# Reshaping a nanobody against an S4 domain protein

The target was an RNA-binding S4 domain-containing protein from Eubacteriales.

Target sequence: MEKQEKEIIIKTEYIKLDSFLKLSNICSSGGEAKMRILDGEFKVDGEVCLQRGKKLRPGMKVNAEGAEYIIKAEENKP

Starting nanobody, numbered sequentially rather than by an antibody scheme: EVQLVESGGGLVQTGGSLRLSCTASGSILIFNLMGWYRQVPGTQYELVAGILRNGTKSYEDSVKGRFTISRDNAKNTLYLQMNSLKPEDTGMYYCAGFLRRLNLESWGQGTQVTVSS

Predicted starting complex, target first:
Amino acid sequence: MEKQEKEIIIKTEYIKLDSFLKLSNICSSGGEAKMRILDGEFKVDGEVCLQRGKKLRPGMKVNAEGAEYIIKAEENKP
Amino acid sequence: EVQLVESGGGLVQTGGSLRLSCTASGSILIFNLMGWYRQVPGTQYELVAGILRNGTKSYEDSVKGRFTISRDNAKNTLYLQMNSLKPEDTGMYYCAGFLRRLNLESWGQGTQVTVSS
Repeated sequence: MEKQEKEIIIKTEYIKLDSFLKLSNICSSGGEAKMRILDGEFKVDGEVCLQRGKKLRPGMKVNAEGAEYIIKAEENKP
Repeated sequence: EVQLVESGGGLVQTGGSLRLSCTASGSILIFNLMGWYRQVPGTQYELVAGILRNGTKSYEDSVKGRFTISRDNAKNTLYLQMNSLKPEDTGMYYCAGFLRRLNLESWGQGTQVTVSS
């Protein structure tokens, strides 16, 4: 199966890992996100991340469920 | 049920070091994850450092390079070496273990770390 690459656009300086998992619909709740993060299911920039509050900024990558998500800033910050 | 007891907190000057210990009443290898949490005033607890059963470690960004988590499985003890301490590191530090199979969390009572200017 081909590995998926996806983009998530944020309007803020950063998004926390647990919020990202909810925004991207990888997790349906904060409780699900907590448990799966603490199981080591997710990588940030190639390293397993156990911190729910990990700040994800434009250019960073999250690996989840066989897909790679890149965090992007909203274009044309005037 | 495994009980966790922290020790090693105290008062230290900026730039100083502390070593926290967390002794378990039973085998720490039952936990899928053990870690150190700290409570930030007005917010929920945040995982400062964690170690998975397989030895994989993870750290909060603000402590990377300064804090080291380790364990001694024979002594059923989890450690946090805290170097180059800053006033921002002040808080109550908790040892916790998570056992996914039973959906159980074990928490210690906490140990206070205070870093003076």

All structures here were computed, and every outcome is a prediction drawn from their interfaces rather than a measurement.

Trial 1. Glutamate in place of Ser58 and arginine in place of Tyr59, both in CDR2, came out behind the starting design, the first template. Ser58 had rested against the target's Leu50 and hydrogen-bonded to its backbone, while Tyr59 only grazed the target's Gln51. The variant could not be placed reliably, perhaps because a long, charged glutamate fitted poorly so close to that loop.

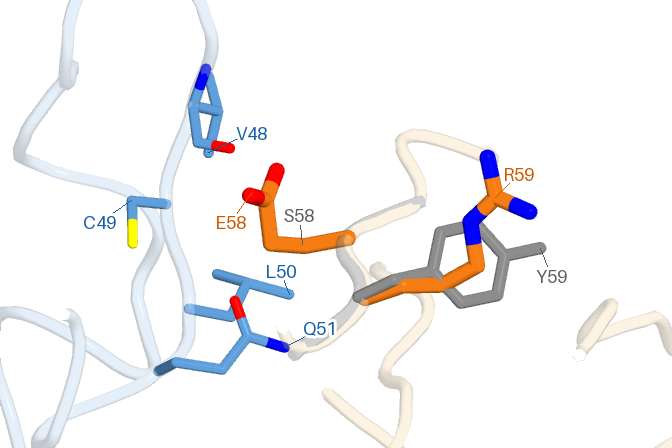
Glutamate and arginine in place of Ser58 and Tyr59, overlaid on the template's pose near the target's Leu50 and Gln51, with old side chains gray, new ones orange and target residues blue. These views use one predicted model apiece and draw its polar contacts as dashes; the discussion ignores those that don't recur across predictions.

Trial 2. Aspartate in place of Gly50, tyrosine in place of Ser58 and glutamine in place of Asn103 gave a predicted loss, with no dependable pose. Both CDR2 positions had bordered the target's Leu50, so added bulk or charge may have crowded that greasy side chain. Asn103, in CDR3, had only brushed the target's Met35.

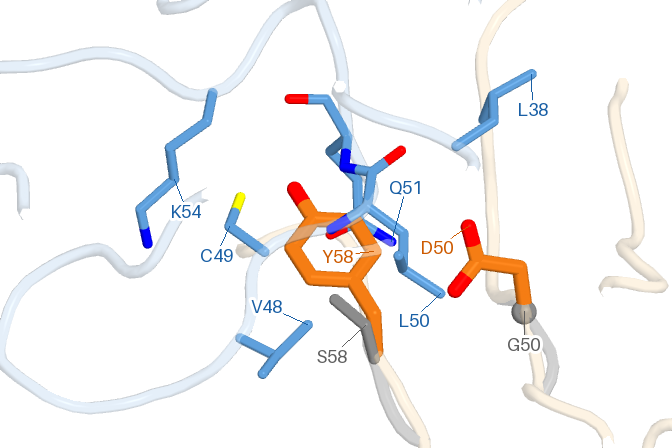
Tyrosine and aspartate in place of Ser58 and Gly50, overlaid near the target's Val48, Leu50 and Gln51.

Trial 3. With lysine in place of Leu52, tyrosine in place of Ser58 and tyrosine in place of Arg100, the design fell behind in the prediction. Leu52 and Ser58 had lain against the target's Leu50, and Arg100, in CDR3, had formed a salt bridge with the target's Asp39. Disturbing both patches could explain the uncertain pose.

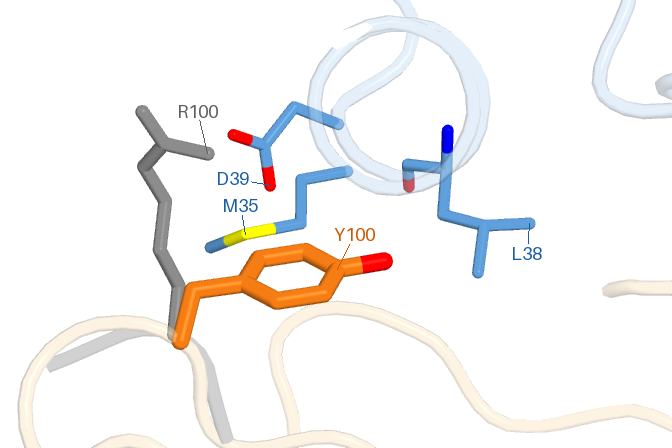
Tyrosine in place of Arg100, overlaid near the target's Met35, Leu38 and Asp39.

Trial 4. Methionine in place of Leu33, isoleucine in place of Thr56, leucine in place of Tyr59 and serine in place of Arg100 produced a large predicted gain. In CDR1, Leu33 had touched the target's helical Leu38, whereas the longer, flexible methionine also reached the target's Leu50. Ile56 gave the target's Val48 a more hydrophobic partner, and Leu59 made no steady contact. Ser100 traded the salt bridge for a hydrogen bond to the target's Asp39 and leaned on its Met35. The nanobody's Asn32 also bonded to Asp39. Better hydrophobic coverage plausibly helped, though no replacement was isolated. All four entered the template.

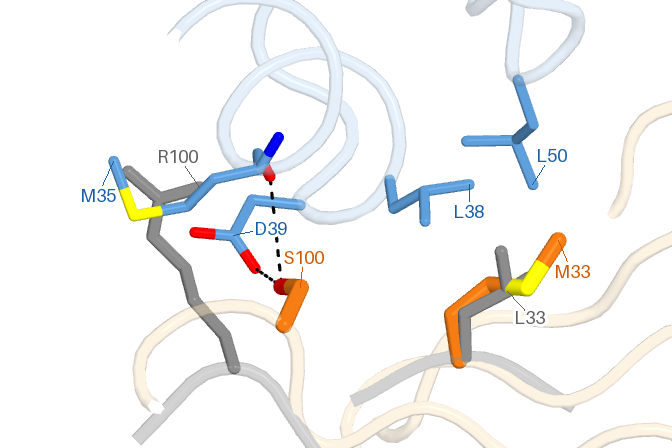
Serine and methionine in place of Arg100 and Leu33, with the old binder overlaid on the new pose, near the target's Met35, Leu38, Asp39 and Leu50.

Trial 5. Leucine in place of Met33, valine in place of Ser58, leucine in place of Phe98 and arginine in place of Ser100 came out far behind, without a trustworthy pose. Two replacements restored starting residues. The others removed a ring from the target's Leu38 and a hydroxyl from position 58, which in this template bonded to the backbone of the target's Val48.

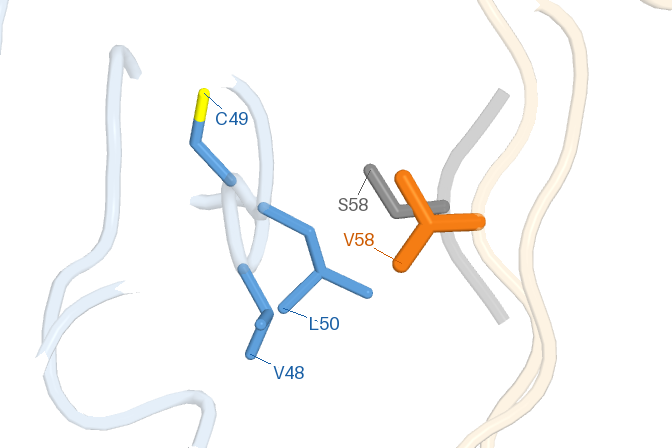
Valine in place of Ser58, beside the target's Val48, Cys49 and Leu50.

Trial 6. Serine in place of Gly50, threonine in place of Ser58, arginine in place of Phe98 and lysine in place of Arg101 brought a large predicted loss. The pose was unresolved. Three replacements were modest, although Arg101 had held a salt bridge with the target's Asp39. The likeliest strain came from putting a charge where Phe98 had covered the target's Leu38.

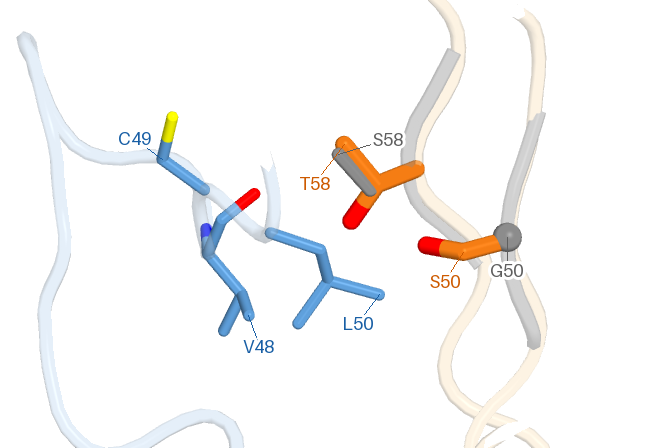
Threonine and serine in place of Ser58 and Gly50, overlaid near the target's Val48, Cys49 and Leu50.

Trial 7. Phenylalanine in place of Leu52, arginine in place of Ile56 and aspartate in place of Asn103 left the design far behind in the prediction, its placement uncertain. Leu52 had fitted against the target's Asp39 and Leu50, where a rigid ring may have been awkward. Arginine was also a questionable substitute for Ile56 against the target's nonpolar Val48.

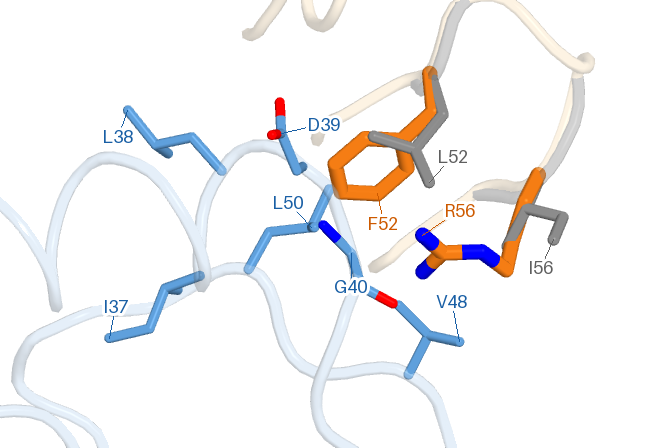
Phenylalanine and arginine in place of Leu52 and Ile56, overlaid near the target's Asp39, Val48 and Leu50.

Trial 8. Methionine in place of Gly50, lysine in place of Leu52, tryptophan in place of Ser100 and methionine in place of Arg101 meant a steep predicted loss. No convincing complex emerged. Ser100 and Arg101 had given the target's Asp39 a hydrogen bond and a salt bridge, which the bulky, largely nonpolar newcomers were unlikely to reproduce. The CDR2 replacements also added bulk and charge near the target's Leu50.

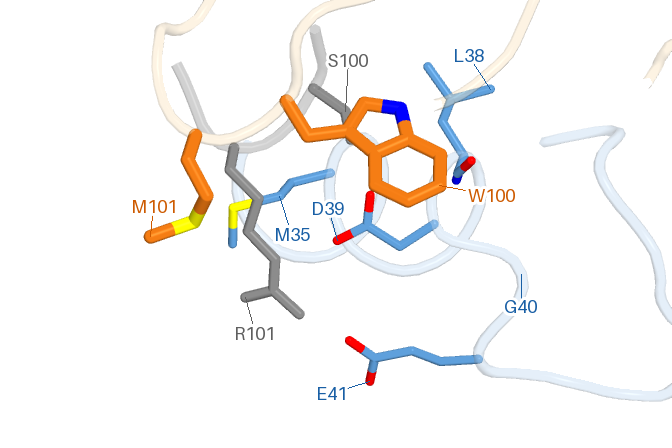
Tryptophan and methionine in place of Ser100 and Arg101, overlaid near the target's Met35, Asp39 and Glu41.

Trial 9. Leucine in place of Ile51 and tyrosine in place of Phe98 came out ahead in the prediction. Tyr98 kept a ring against the target's Leu38, and Leu51 skimmed the target's Leu50 as isoleucine had. Elsewhere, Asn32 lost its bond to the target's Asp39, Ser100 left the target's Met35, and the framework's Lys64 approached the target's similarly charged Lys54. These contacts did not explain the gain. Both replacements joined the template.

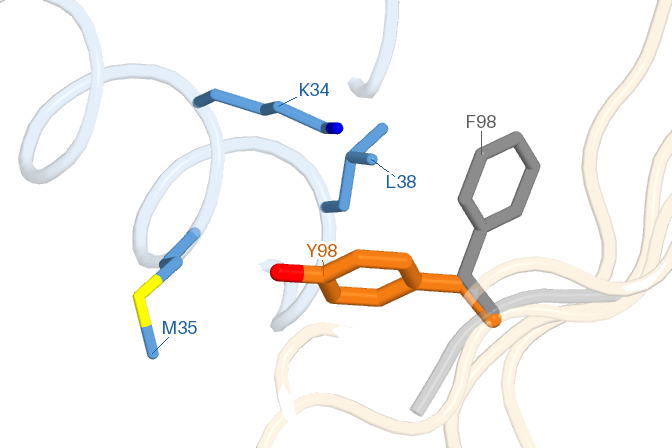
Tyrosine in place of Phe98, beside the target's Lys34, Met35 and Leu38.

Trial 10. Tryptophan in place of Leu59 and histidine in place of Asn103 resulted in a large predicted loss. Trp59 stayed at the fringe of the target's Gln51, and His103 lay against the target's Met35, much as their predecessors had. The nanobody's Lys64 even moved away from the target's Lys54, so the contacts left this outcome unexplained.

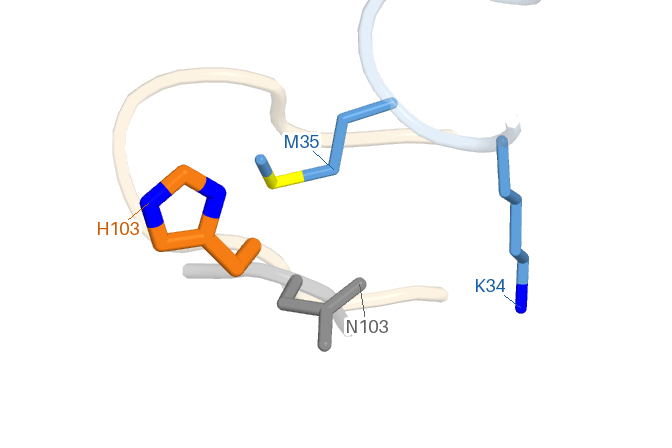
Histidine in place of Asn103, beside the target's Lys34 and Met35.

Trial 11. Proline in place of Asn32, leucine in place of Gly50, isoleucine in place of Leu59 and glycine in place of Ser100 finished far behind, with no reliable pose. Only Ser100 had made a firm contact, its hydrogen bond to the target's Asp39. Proline and glycine may also have changed the loop shapes, since one restricts a backbone and the other loosens it.

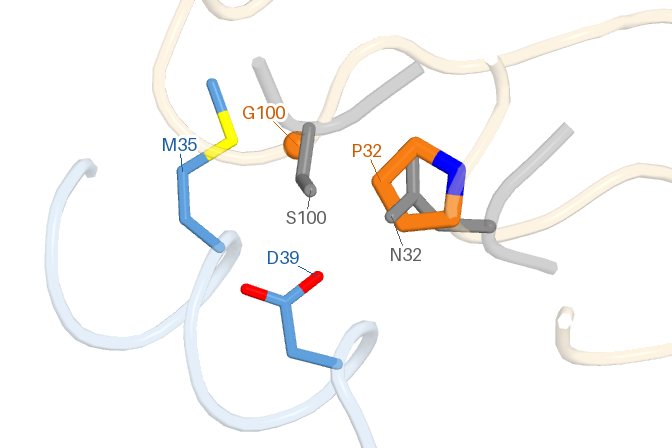
Glycine and proline in place of Ser100 and Asn32, near the target's Met35 and Asp39.

Trial 12. For aspartate in place of Asn32, phenylalanine in place of Leu51 and arginine in place of Lys57, the predicted loss was large. All three original residues had been marginal to the interface, yet the pose became uncertain. Asp32 might have repelled the target's nearby Asp39, or Phe51 might have disturbed the nanobody's own packing.

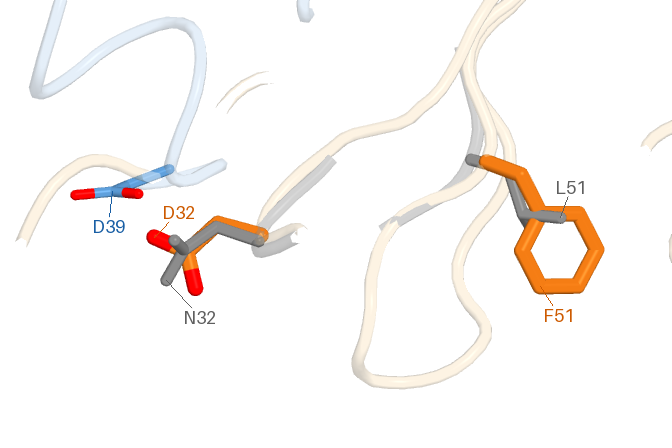
Aspartate and phenylalanine in place of Asn32 and Leu51, overlaid near the target's Asp39.

Trial 13. Glutamate in place of Asn32, tryptophan in place of Ile56, isoleucine in place of Ser58 and proline in place of Ser100 came out far behind, lacking a credible pose. Ser58 had hydrogen-bonded to the target's Gln51 and to the backbone of its Val48 and Leu50, and isoleucine had no hydroxyl to offer. Near the target's Asp39, the variant removed a hydrogen-bonding partner and added a like charge.

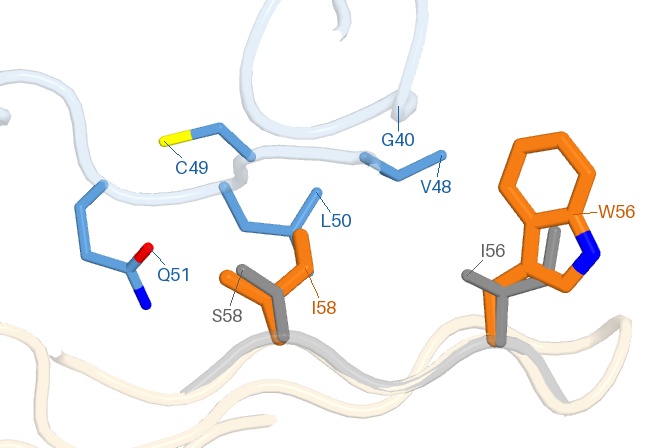
Isoleucine and tryptophan in place of Ser58 and Ile56, overlaid near the target's Val48, Leu50 and Gln51.

Trial 14. Lysine in place of Ile56, valine in place of Tyr98 and glutamine in place of Glu105 led to a heavy predicted loss. Ile56 and Tyr98 had covered the target's Val48 and Leu38, while Glu105, in CDR3, had formed a salt bridge with the target's Lys34. The pose was doubtful, probably because the replacements weakened hydrophobic contact and charge pairing together.

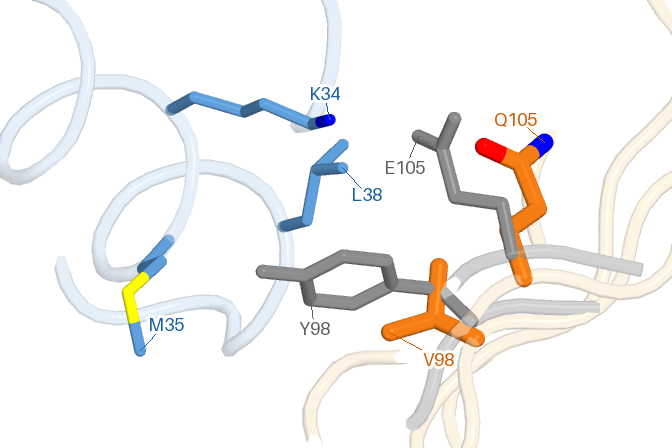
Valine and glutamine in place of Tyr98 and Glu105, overlaid near the target's Lys34 and Leu38.

Trial 15. Leucine in place of Asn32, histidine in place of Leu52, phenylalanine in place of Ser100 and phenylalanine in place of Asn103 trailed far behind in the prediction. No pose was secure. The variant put greasy groups near the target's Asp39 and a polar ring where Leu52 had met the target's Leu50, plausibly mismatching both surfaces.

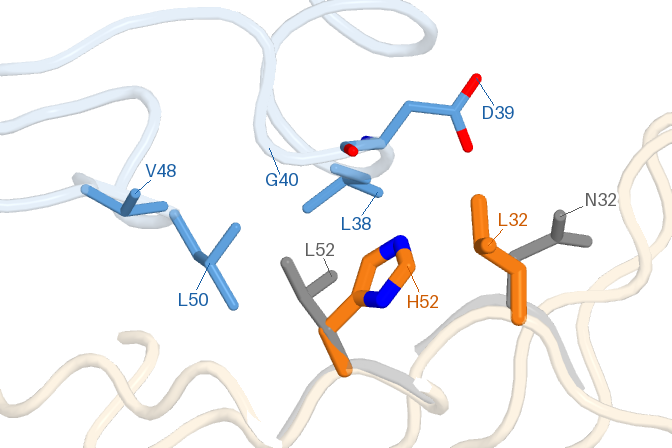
Histidine and leucine in place of Leu52 and Asn32, overlaid near the target's Asp39 and Leu50.

Trial 16. Serine in place of Asn54, proline in place of Lys57 and arginine in place of Ser100 yielded a predicted gain. Where Ser100 had offered a hydrogen bond, Arg100 formed salt bridges with the target's Asp39 and Glu41 and lay along its Met35. Ser54 and Pro57 made no steady contact, though Leu52 now touched the target's Gly40. Arginine seemed the likeliest contributor, but it had been removed in trial 4's gain and restored in trial 5's loss, so its value may depend on its surroundings. All three were carried into the template.

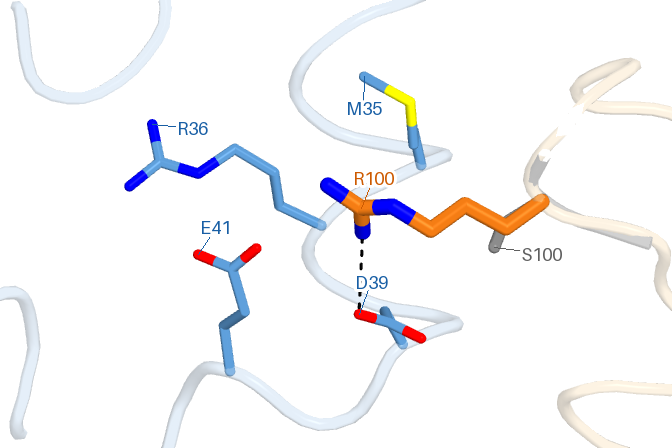
Arginine in place of Ser100, beside the target's Met35, Asp39 and Glu41.

Trial 17. Histidine in place of Tyr98 and asparagine in place of Glu105 put the design far behind in the prediction, with an unsettled pose. Histidine offered the target's Leu38 a smaller, more polar ring, and neutral asparagine could not keep the salt bridge to the target's Lys34. Either change could have been responsible.

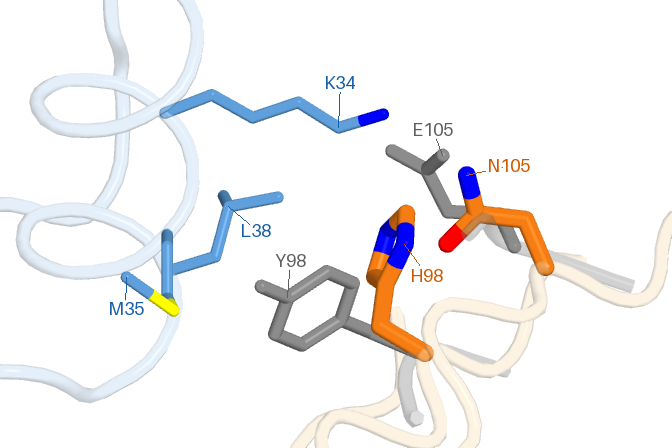
Histidine and asparagine in place of Tyr98 and Glu105, overlaid near the target's Lys34 and Leu38.

Trial 18. Isoleucine in place of Leu52, phenylalanine in place of Asn103 and alanine in place of Leu104 registered a large predicted loss. Ile52 kept the target's Leu50 but lost its Gly40. Phe103 touched the target's Gly31 and Met35, without the backbone-mediated hydrogen bonds Asn103 had made to the target's Gly31 and Lys34. Ala104 gave up a faint contact, and the framework's Leu47 lost its backbone bond to the target's Gln51. The new ring apparently did not make up for these losses.

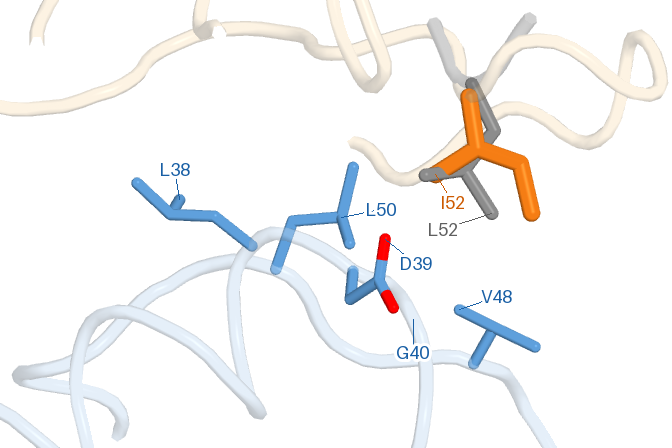
Isoleucine in place of Leu52, beside the target's Gly40, Val48 and Leu50.

Trial 19. Tryptophan in place of Leu52, glutamine in place of Tyr98 and leucine in place of Arg100 came out far behind and could not be positioned with confidence. The variant took the ring off the target's Leu38 and removed the charge that had paired with its Asp39 and Glu41. Tryptophan may also have overfilled the space by the target's Gly40 and Leu50.

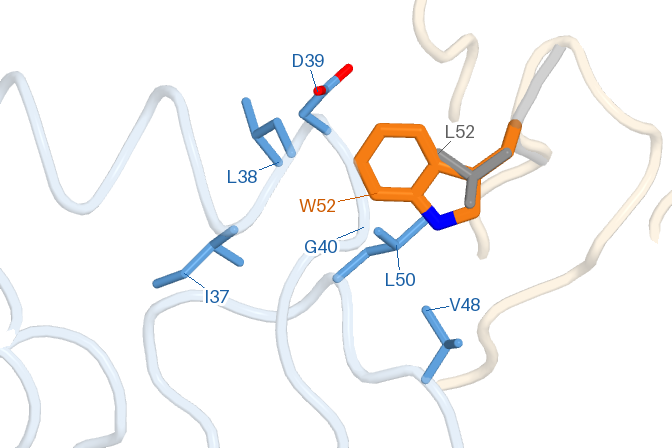
Tryptophan in place of Leu52, overlaid near the target's Gly40, Val48 and Leu50.

The best design was the template from trial 16, which had a confidently modelled interface and came out far ahead of the start in the prediction. It carried Met33, Leu51, Ser54, Ile56, Pro57, Leu59 and Tyr98, with position 100 back at arginine.

Final sequence: EVQLVESGGGLVQTGGSLRLSCTASGSILIFNMMGWYRQVPGTQYELVAGLLRSGIPSLEDSVKGRFTISRDNAKNTLYLQMNSLKPEDTGMYYCAGYLRRLNLESWGQGTQVTVSS

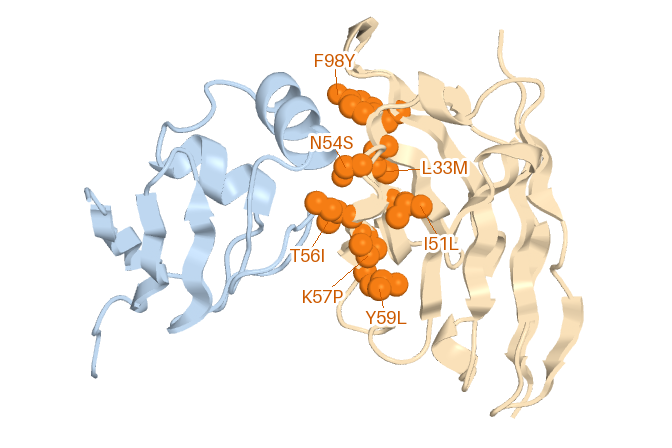
The final complex, with the target pale blue, the nanobody pale orange and side chains that differ from the start as orange spheres.

The predictions favor a binder that covers the target's Leu38, Val48 and Leu50 with hydrophobic side chains. Here that meant methionine at 33, leucine at 47 and 52, isoleucine at 56 and an aromatic ring, tyrosine or phenylalanine, at 98. Beside the target's loop from Val48 to Gln51, they favor small residues: glycine at 50 and a hydrogen-bonding serine at 58.

Around that core, the favored design matches the target's polar groups. Its Arg100 pairs with the target's Asp39 and Glu41, although serine also served there. Its Glu105 pairs with the target's Lys34, and its Asn103 bonds to the backbone of the target's Gly31. The framework's Asp61 and Lys64 meet the target's Lys54 and Glu47, respectively.

The predictions argue against enlarging binder positions 50 and 58, putting charges or rings at 52, 56 or 103, acidifying 32, making 98 small or charged, and neutralizing 105. Because every trial combined replacements, these remain patterns across variants rather than verdicts on single residues.